# Minibinder substitutions against acetolactate synthase

The target was acetolactate synthase from Paracoccaceae.

Target sequence: MGLTLLPLLSGDGLTEEMQLPSGLVAERAEILLEEQPGGEVWLILRVIAPGLGARAQSAAETAAQTAADTDALCASWGVEAAGNAAVPPDQIVVQMMSAWVERGQPAPDITQVFAGYRFENGTCIWEDF

Starting binder: DKELEEKMRVMVKNIYYNRDPEGRYQIARELLREVGIDDEKAIKELLELIDEAVKQSKGVKVKLENGKPKFVIAQ

The two are predicted to dock like this:
Amino acid sequence: MGLTLLPLLSGDGLTEEMQLPSGLVAERAEILLEEQPGGEVWLILRVIAPGLGARAQSAAETAAQTAADTDALCASWGVEAAGNAAVPPDQIVVQMMSAWVERGQPAPDITQVFAGYRFENGTCIWEDF
Amino acid sequence: DKELEEKMRVMVKNIYYNRDPEGRYQIARELLREVGIDDEKAIKELLELIDEAVKQSKGVKVKLENGKPKFVIAQ
Repeated sequence: MGLTLLPLLSGDGLTEEMQLPSGLVAERAEILLEEQPGGEVWLILRVIAPGLGARAQSAAETAAQTAADTDALCASWGVEAAGNAAVPPDQIVVQMMSAWVERGQPAPDITQVFAGYRFENGTCIWEDF
Repeated sequence: DKELEEKMRVMVKNIYYNRDPEGRYQIARELLREVGIDDEKAIKELLELIDEAVKQSKGVKVKLENGKPKFVIAQ
């Protein structure tokens, strides 16, 4: 009888999850820091929320729920990530995906939404796009 | 048509915040097809406007006027 130490196939990395105001469960997937052509630095908070694409609601109701969700994500994981970033970002961009999509891919069968926030004085300031 | 206008806003954001040219092209093509436009010149013009807005650190507004989309760099 021998207990062998299992290889770290799943790794010791913990999947961080959050229940959003809409009731969706979000998994933090990736944090990127990108400099834009105009010189702005964007922090891209990428999260997976499997239920995102299954909402059968009006566009207005979906937009309100999405805004509440992205506000919560920016205020929590967004601000935390910005505090740990190599340079302070000018914007925090929240990307919600119903499943993993490589950065920039169109993936027409995957629901994606983006919300951008000015990052000032450690806070997320939503701007009407 | 509020529903369509909101969908277009989402798609404009999906283009705006993507950096991959192929992905931006595909989303722009889908966006314009929602309003019956399948024209390469229109796609190119939309992508150029969004690129300019990113360079200016400004958003992009979209409105439907008489069933036609109008895109404007926000102030």

All structures and outcomes here came from computation, and no affinity was measured.

## Helix 1 and the target's strands

The first variant combined Lys13Glu, Tyr17Ala, Val54Ile and Val60His and was computed to be strongly unfavorable. The binder's Tyr17 had lain against target Trp42, Val93, Phe114, Gly116 and Phe129. In a different pose, alanine kept only Val93 and a backbone hydrogen bond with Gly116. Glu13 paired with target Arg103 and His60 reached Gln112 and Phe114, but these gains apparently could not replace the original fit.

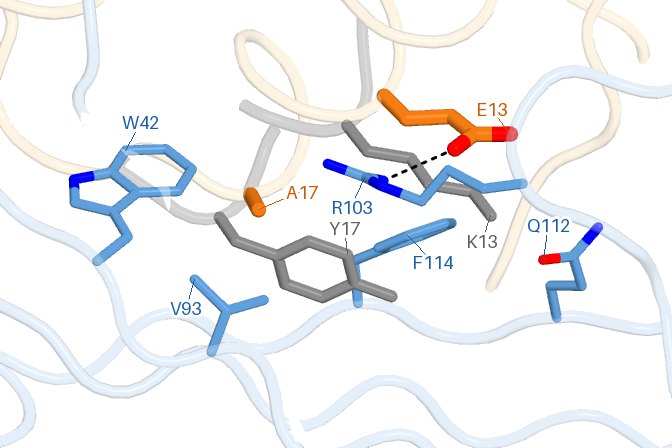
Tyr17Ala and Lys13Glu near target Trp42, Val93, Arg103 and Phe114, with the old binder laid onto the new pose, old side chains gray, new ones orange and target residues blue. Dashes in these pictures mark polar contacts in a single prediction; some don't hold up in repeat predictions, and the text doesn't count them.

Arg19Tyr with Val60Tyr was also computed to be strongly unfavorable. Arg19 had only grazed target Glu34, Gln36 and Arg103, whereas tyrosine settled against Gly104 and Gln105. Tyr60 leaned on target Phe129. Meanwhile the binder's Asp20 and Val54 lost their contacts with Gly104 and Trp42, suggesting that the rings were accommodated at the expense of other contacts.

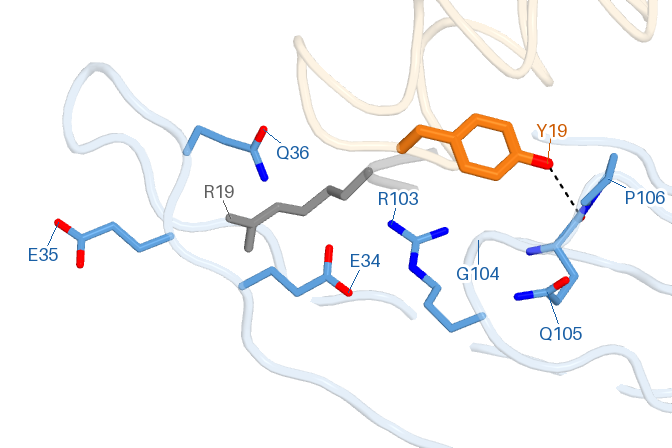
Arg19Tyr near target Glu34, Gln36, Arg103, Gly104 and Gln105.

For Tyr17Val, Asn18Phe, Gln26Met and Lys61Glu together, the computed effect was strongly unfavorable, and no reliable complex emerged. Valine lacked the tyrosine's reach, and Glu61 put an acid where lysine had paired with target Asp128. Either could have contributed.

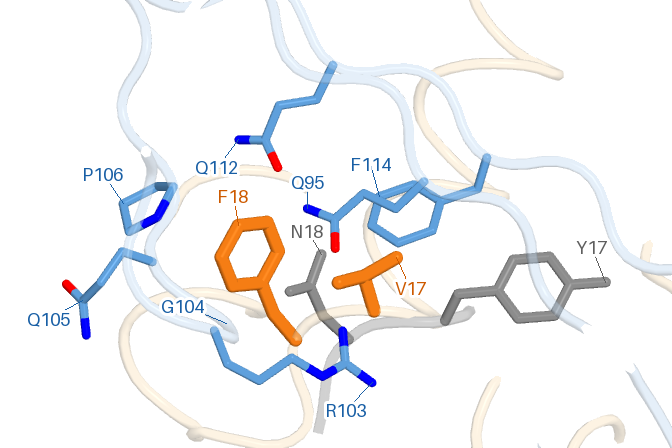
Tyr17Val and Asn18Phe laid onto the parent's pose, near target Arg103, Gly104 and Phe114.

Lys13Trp with Ile27Thr was computed to be unfavorable. Tryptophan extended the lysine's contact with target Phe129 to Val93 and Phe114, while the smaller threonine loosened contact with Pro106. The binder's Asn14 also lost its hydrogen bond to the backbone of target Gln112, though it gained one to the side chain. Broader hydrophobic contact at position 13 did not carry the pair.

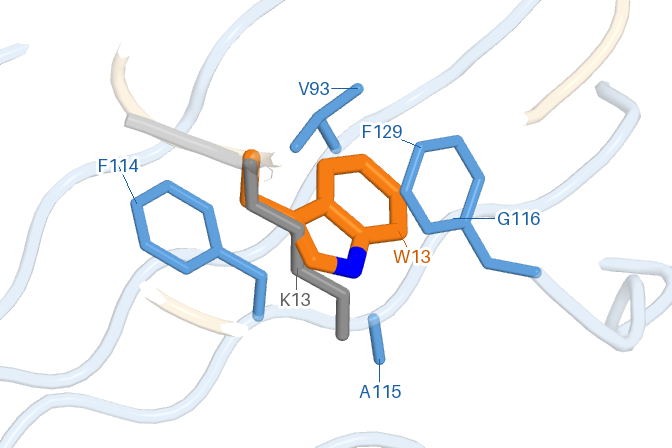
Lys13Trp near target Val93, Phe114 and Phe129, with the old binder laid onto the new pose.

Four helix 1 substitutions, Glu3Arg, Lys13Tyr, Asn14Leu and Tyr17Met, were computed to be strongly unfavorable, leaving the binder's placement uncertain. They removed the Tyr17 ring along with the side chains at positions 3 and 14 that had hydrogen-bonded to the target backbone at Ala59 and Gln112. No single loss could be blamed.

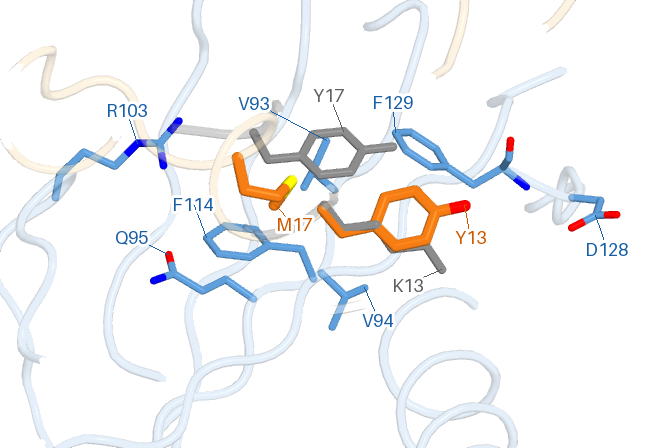
Tyr17Met and Lys13Tyr laid onto the parent's pose, near target Val93, Phe114 and Phe129.

## Around target Trp42, Pro106 and Phe129

The combination of Glu6Ser, Tyr16Arg, Glu22Val and Ser57Gly was computed to be strongly favorable and became the parent. Val22 gave target Pro106 a nonpolar partner where glutamate had made no lasting contact. The other substitutions gave up contacts: Ser6 left target Ala59 and Ala63, Arg16 only brushed Trp42 and Gln91 where tyrosine had rested on Trp42 and Phe129, and Gly57 eased away from Glu40.

Elsewhere, the binder's Lys13 and Asn14 formed hydrogen bonds to the target backbone at Glu127 and Phe114, respectively, and Asn18 met Phe114. Helix 1 may have seated better against the strands, although no substitution could be credited alone.

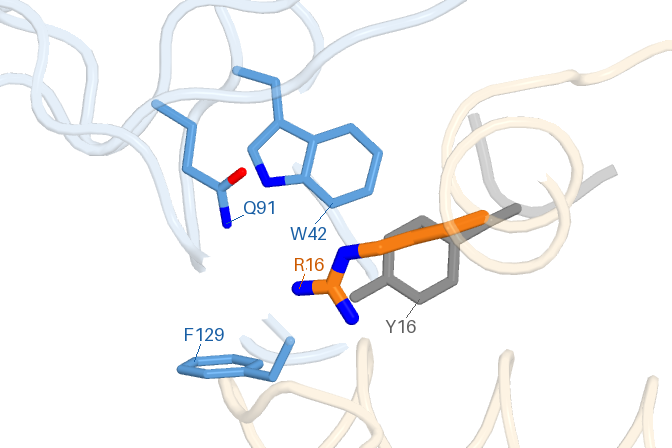
Tyr16Arg near target Trp42, Gln91 and Phe129.

On this new parent, Arg9Lys, Lys13Tyr, Asp20Ser and Leu32Met were computed to be strongly unfavorable. Tyr13 still touched target Phe129 and hydrogen-bonded to the backbone, and Lys9 gained contact with Phe129. Ser20, however, barely reached the Gly104–Pro106 loop that aspartate had rested against, a plausible cost. Position 32 stayed outside the interface.

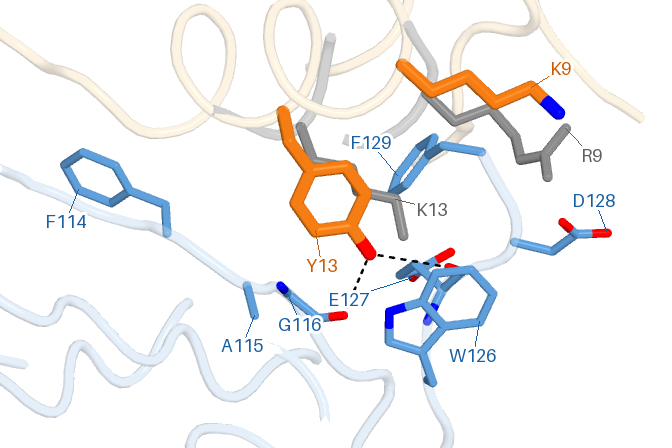
Lys13Tyr and Arg9Lys near target Ala115, Gly116, Glu127 and Phe129.

A strongly unfavorable result was computed for Tyr17Arg, Arg19Asp, Lys61Arg and Gln75Phe, with no dependable binding arrangement. In the parent, Arg19 formed a salt bridge with target Glu34, which aspartate would be expected to repel. Arg17 would bring a charge into the largely nonpolar site of the tyrosine ring.

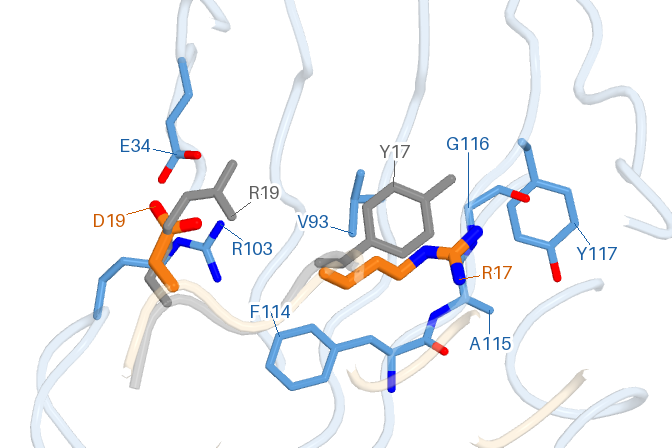
Tyr17Arg and Arg19Asp laid onto the parent's pose, near target Glu34, Val93, Arg103 and Phe114.

## The binder's outer surface and loops

Glu3Asp with Lys44Glu was computed to be favorable, and both were carried forward into the next parent. Neither binder position made persistent contact with the target before or after, so their contacts did not explain the gain.

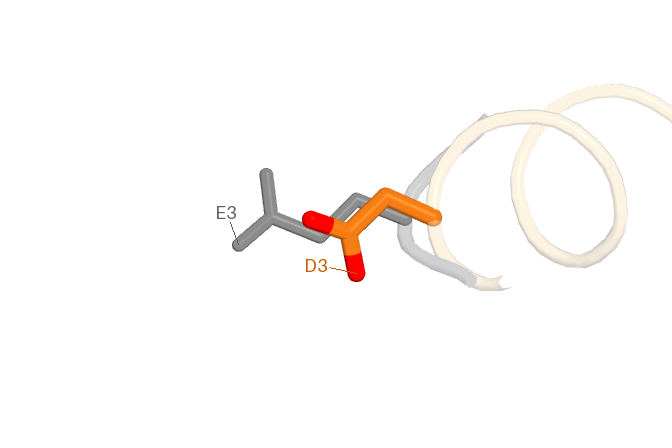
Glu3Asp, with no target residue close enough to be drawn.

Pairing Arg19Ile with Gly57Ala was computed to be strongly unfavorable. Isoleucine gave up the salt bridge to target Glu34 and the hydrogen bond to Gln36, and only skimmed Arg103 and Gly104. Ala57 made no lasting contact, and the binder's Lys13 lost its bond to the Glu127 backbone. The polar links of Arg19 seemed to be worth more than relief from its like-charge proximity to target Arg103.

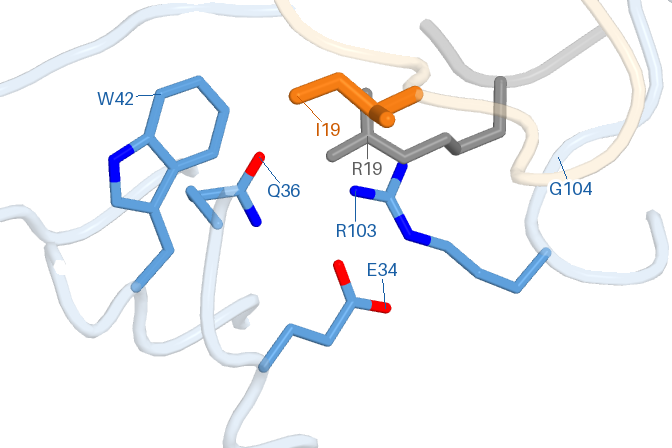
Arg19Ile near target Glu34, Gln36, Arg103 and Gly104.

## The strand face and its rim

Tyr17Ala, this time with Gly59Lys, was computed to be strongly unfavorable and yielded no trustworthy pose. The parent's tyrosine covered target Trp42, Val93 and Phe114 through Gly116 and hydrogen-bonded to Gln91, a span beyond a methyl group. Replacing Gly59, which lay lightly against target Phe129, may also have strained its loop.

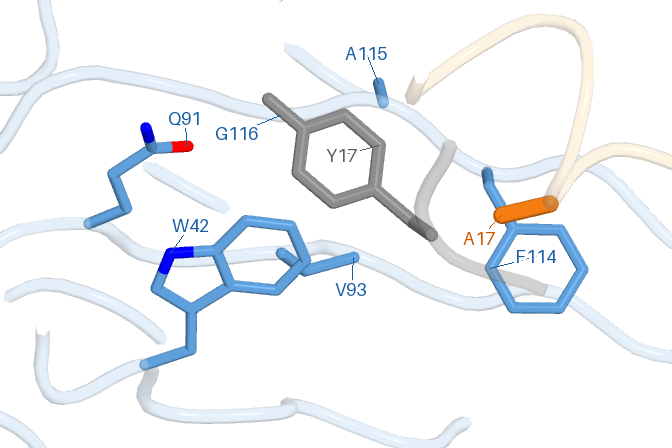
Tyr17Ala near target Trp42, Gln91, Val93 and Phe114.

The variant with Arg9Lys, Tyr17Phe, Asn18His and Asp20Pro was likewise computed to be strongly unfavorable and could not be placed with confidence. Phenylalanine kept the ring but lacked the hydroxyl suited to target Gln91. The other substitutions altered residues that contacted target Asp128, Phe114 and the Gly104–Pro106 loop, so the hydroxyl's own value remained unresolved.

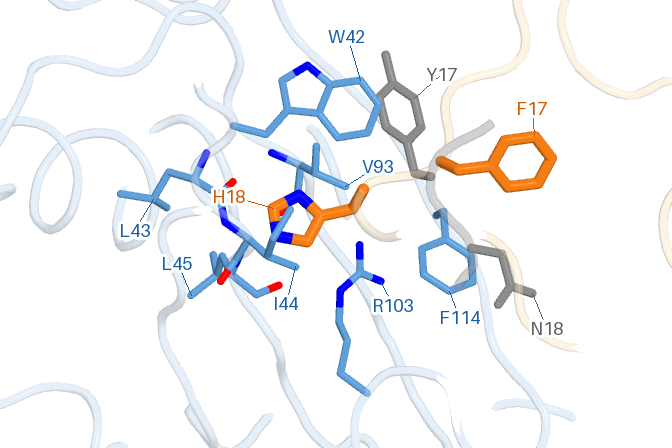
Tyr17Phe and Asn18His laid onto the parent's pose, near target Trp42, Val93, Arg103 and Phe114.

Arg16Tyr and Gly57Tyr were together computed to be strongly unfavorable. Both added contact at positions that had made little: Tyr16 returned to target Trp42 and Phe129, and Tyr57 hydrogen-bonded to the backbone from Gly38 to Glu40. Yet the binder's Tyr17, Val54 and Lys55 lost contact with Ala115, Gln36 and Pro37, respectively. Bulk at the rim may have pushed the binder out of its closer fit.

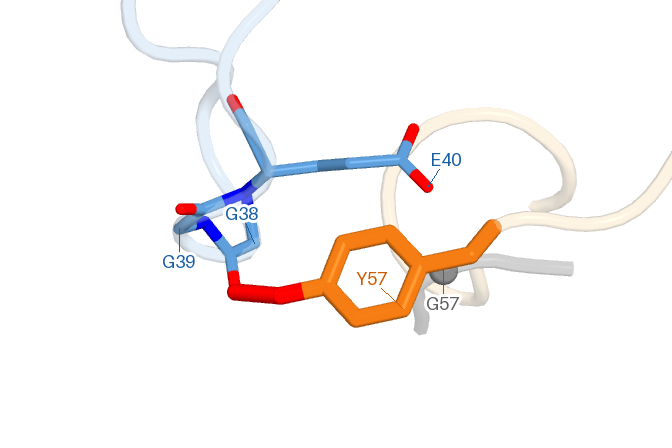
Gly57Tyr near target Gly38, Gly39 and Glu40.

With Tyr17Asn and Lys55Glu, the computed outcome was strongly unfavorable and the pose unresolved. Asparagine could offer hydrogen bonds but little surface for target Trp42, Val93 and Phe114. Glu55 replaced the lysine that had rested against Pro37.

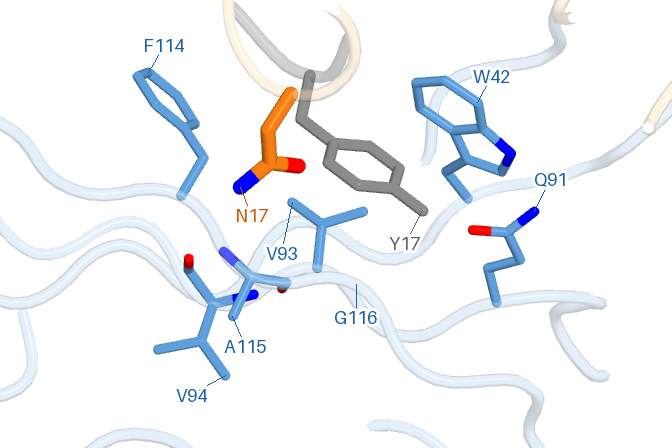
Tyr17Asn laid onto the parent's pose, near target Trp42, Gln91, Val93 and Phe114.

Lys13Met with Arg16Trp was computed to be strongly unfavorable. Methionine touched target Phe114, Ala115 and Phe129 but could not keep the lysine's hydrogen bond to the Glu127 backbone. Trp16 pressed against Trp42 and Phe129. The pose shifted and the binder's Arg9 lost its salt bridge to Asp128, again consistent with a ring at position 16 crowding the interface.

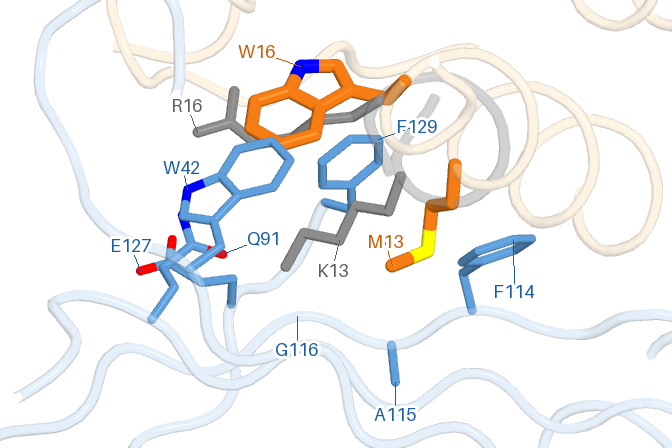
Lys13Met and Arg16Trp near target Trp42, Phe114, Glu127 and Phe129.

Arg9Gln, Asn14Trp, Arg19Phe and Lys55Met were computed to be strongly unfavorable as a group. Gln9 lost target Asp128 and Phe129, Trp14 traded the Phe114 backbone bond for contacts with Gln112 and Phe114, and Phe19 lay against Glu34, Gln36 and Trp42 without a salt bridge. Met55 kept Pro37. The binder's Lys13 and Tyr17 also lost their bonds to Glu127 and Gln91, so added hydrophobic surface apparently failed to repay the polar losses.

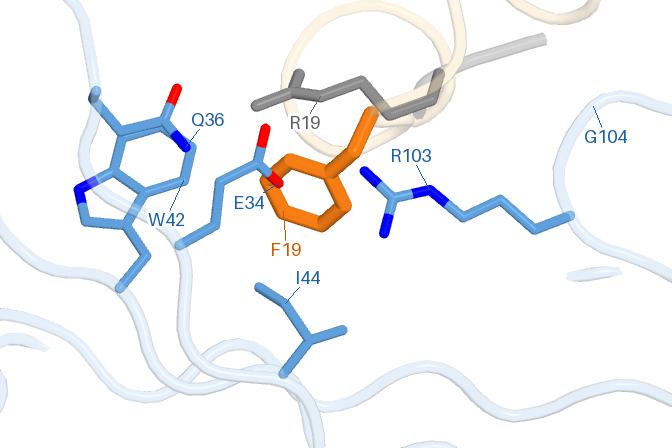
Arg19Phe near target Glu34, Gln36, Trp42 and Arg103.

## What the predictions favored

The best design carried Glu3Asp, Glu6Ser, Tyr16Arg, Glu22Val, Lys44Glu and Ser57Gly. It was computed to be strongly favorable relative to the start, with a confidently predicted interface.

Final binder: DKDLESKMRVMVKNIRYNRDPVGRYQIARELLREVGIDDEKAIEELLELIDEAVKQGKGVKVKLENGKPKFVIAQ

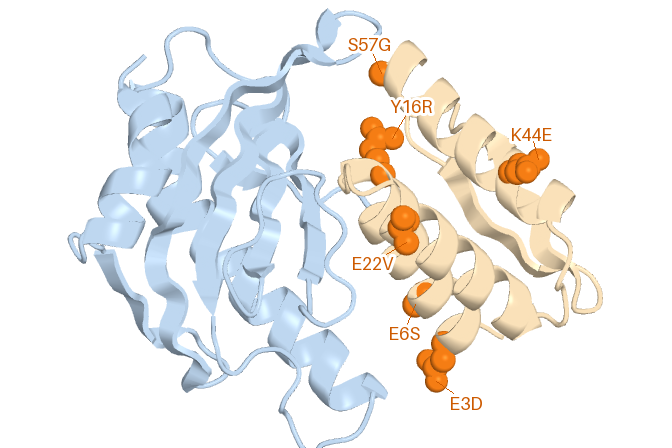
The final complex, with the target pale blue, the binder pale orange and side chains that differ from the start shown as orange spheres.

The predictions favored tyrosine at binder position 17, its ring against target Trp42, Val93 and Phe114 and its hydroxyl within reach of Gln91. Every variant replacing it was strongly unfavorable, though each carried other substitutions too.

Around that ring, they favored long basic side chains: Arg9 for target Asp128, Lys13 for the Glu127 backbone and Arg19 for Glu34 and Gln36. The binder's Asn14 and Asn18 supplied compact polar side chains beside target Phe114. Asp20 and the nonpolar Val22 covered the Gly104–Pro106 loop, while Val54 and Lys55 met Gln36, Trp42 and Pro37.

The predictions argued against aromatic bulk at binder positions 16 and 57, where flexible arginine and glycine served in the best design, and against exchanging the polar side chains at 13, 14 and 19 for hydrophobic ones. Such substitutions often made new contacts of their own, but the variants carrying them lost contacts elsewhere and were computed to be unfavorable.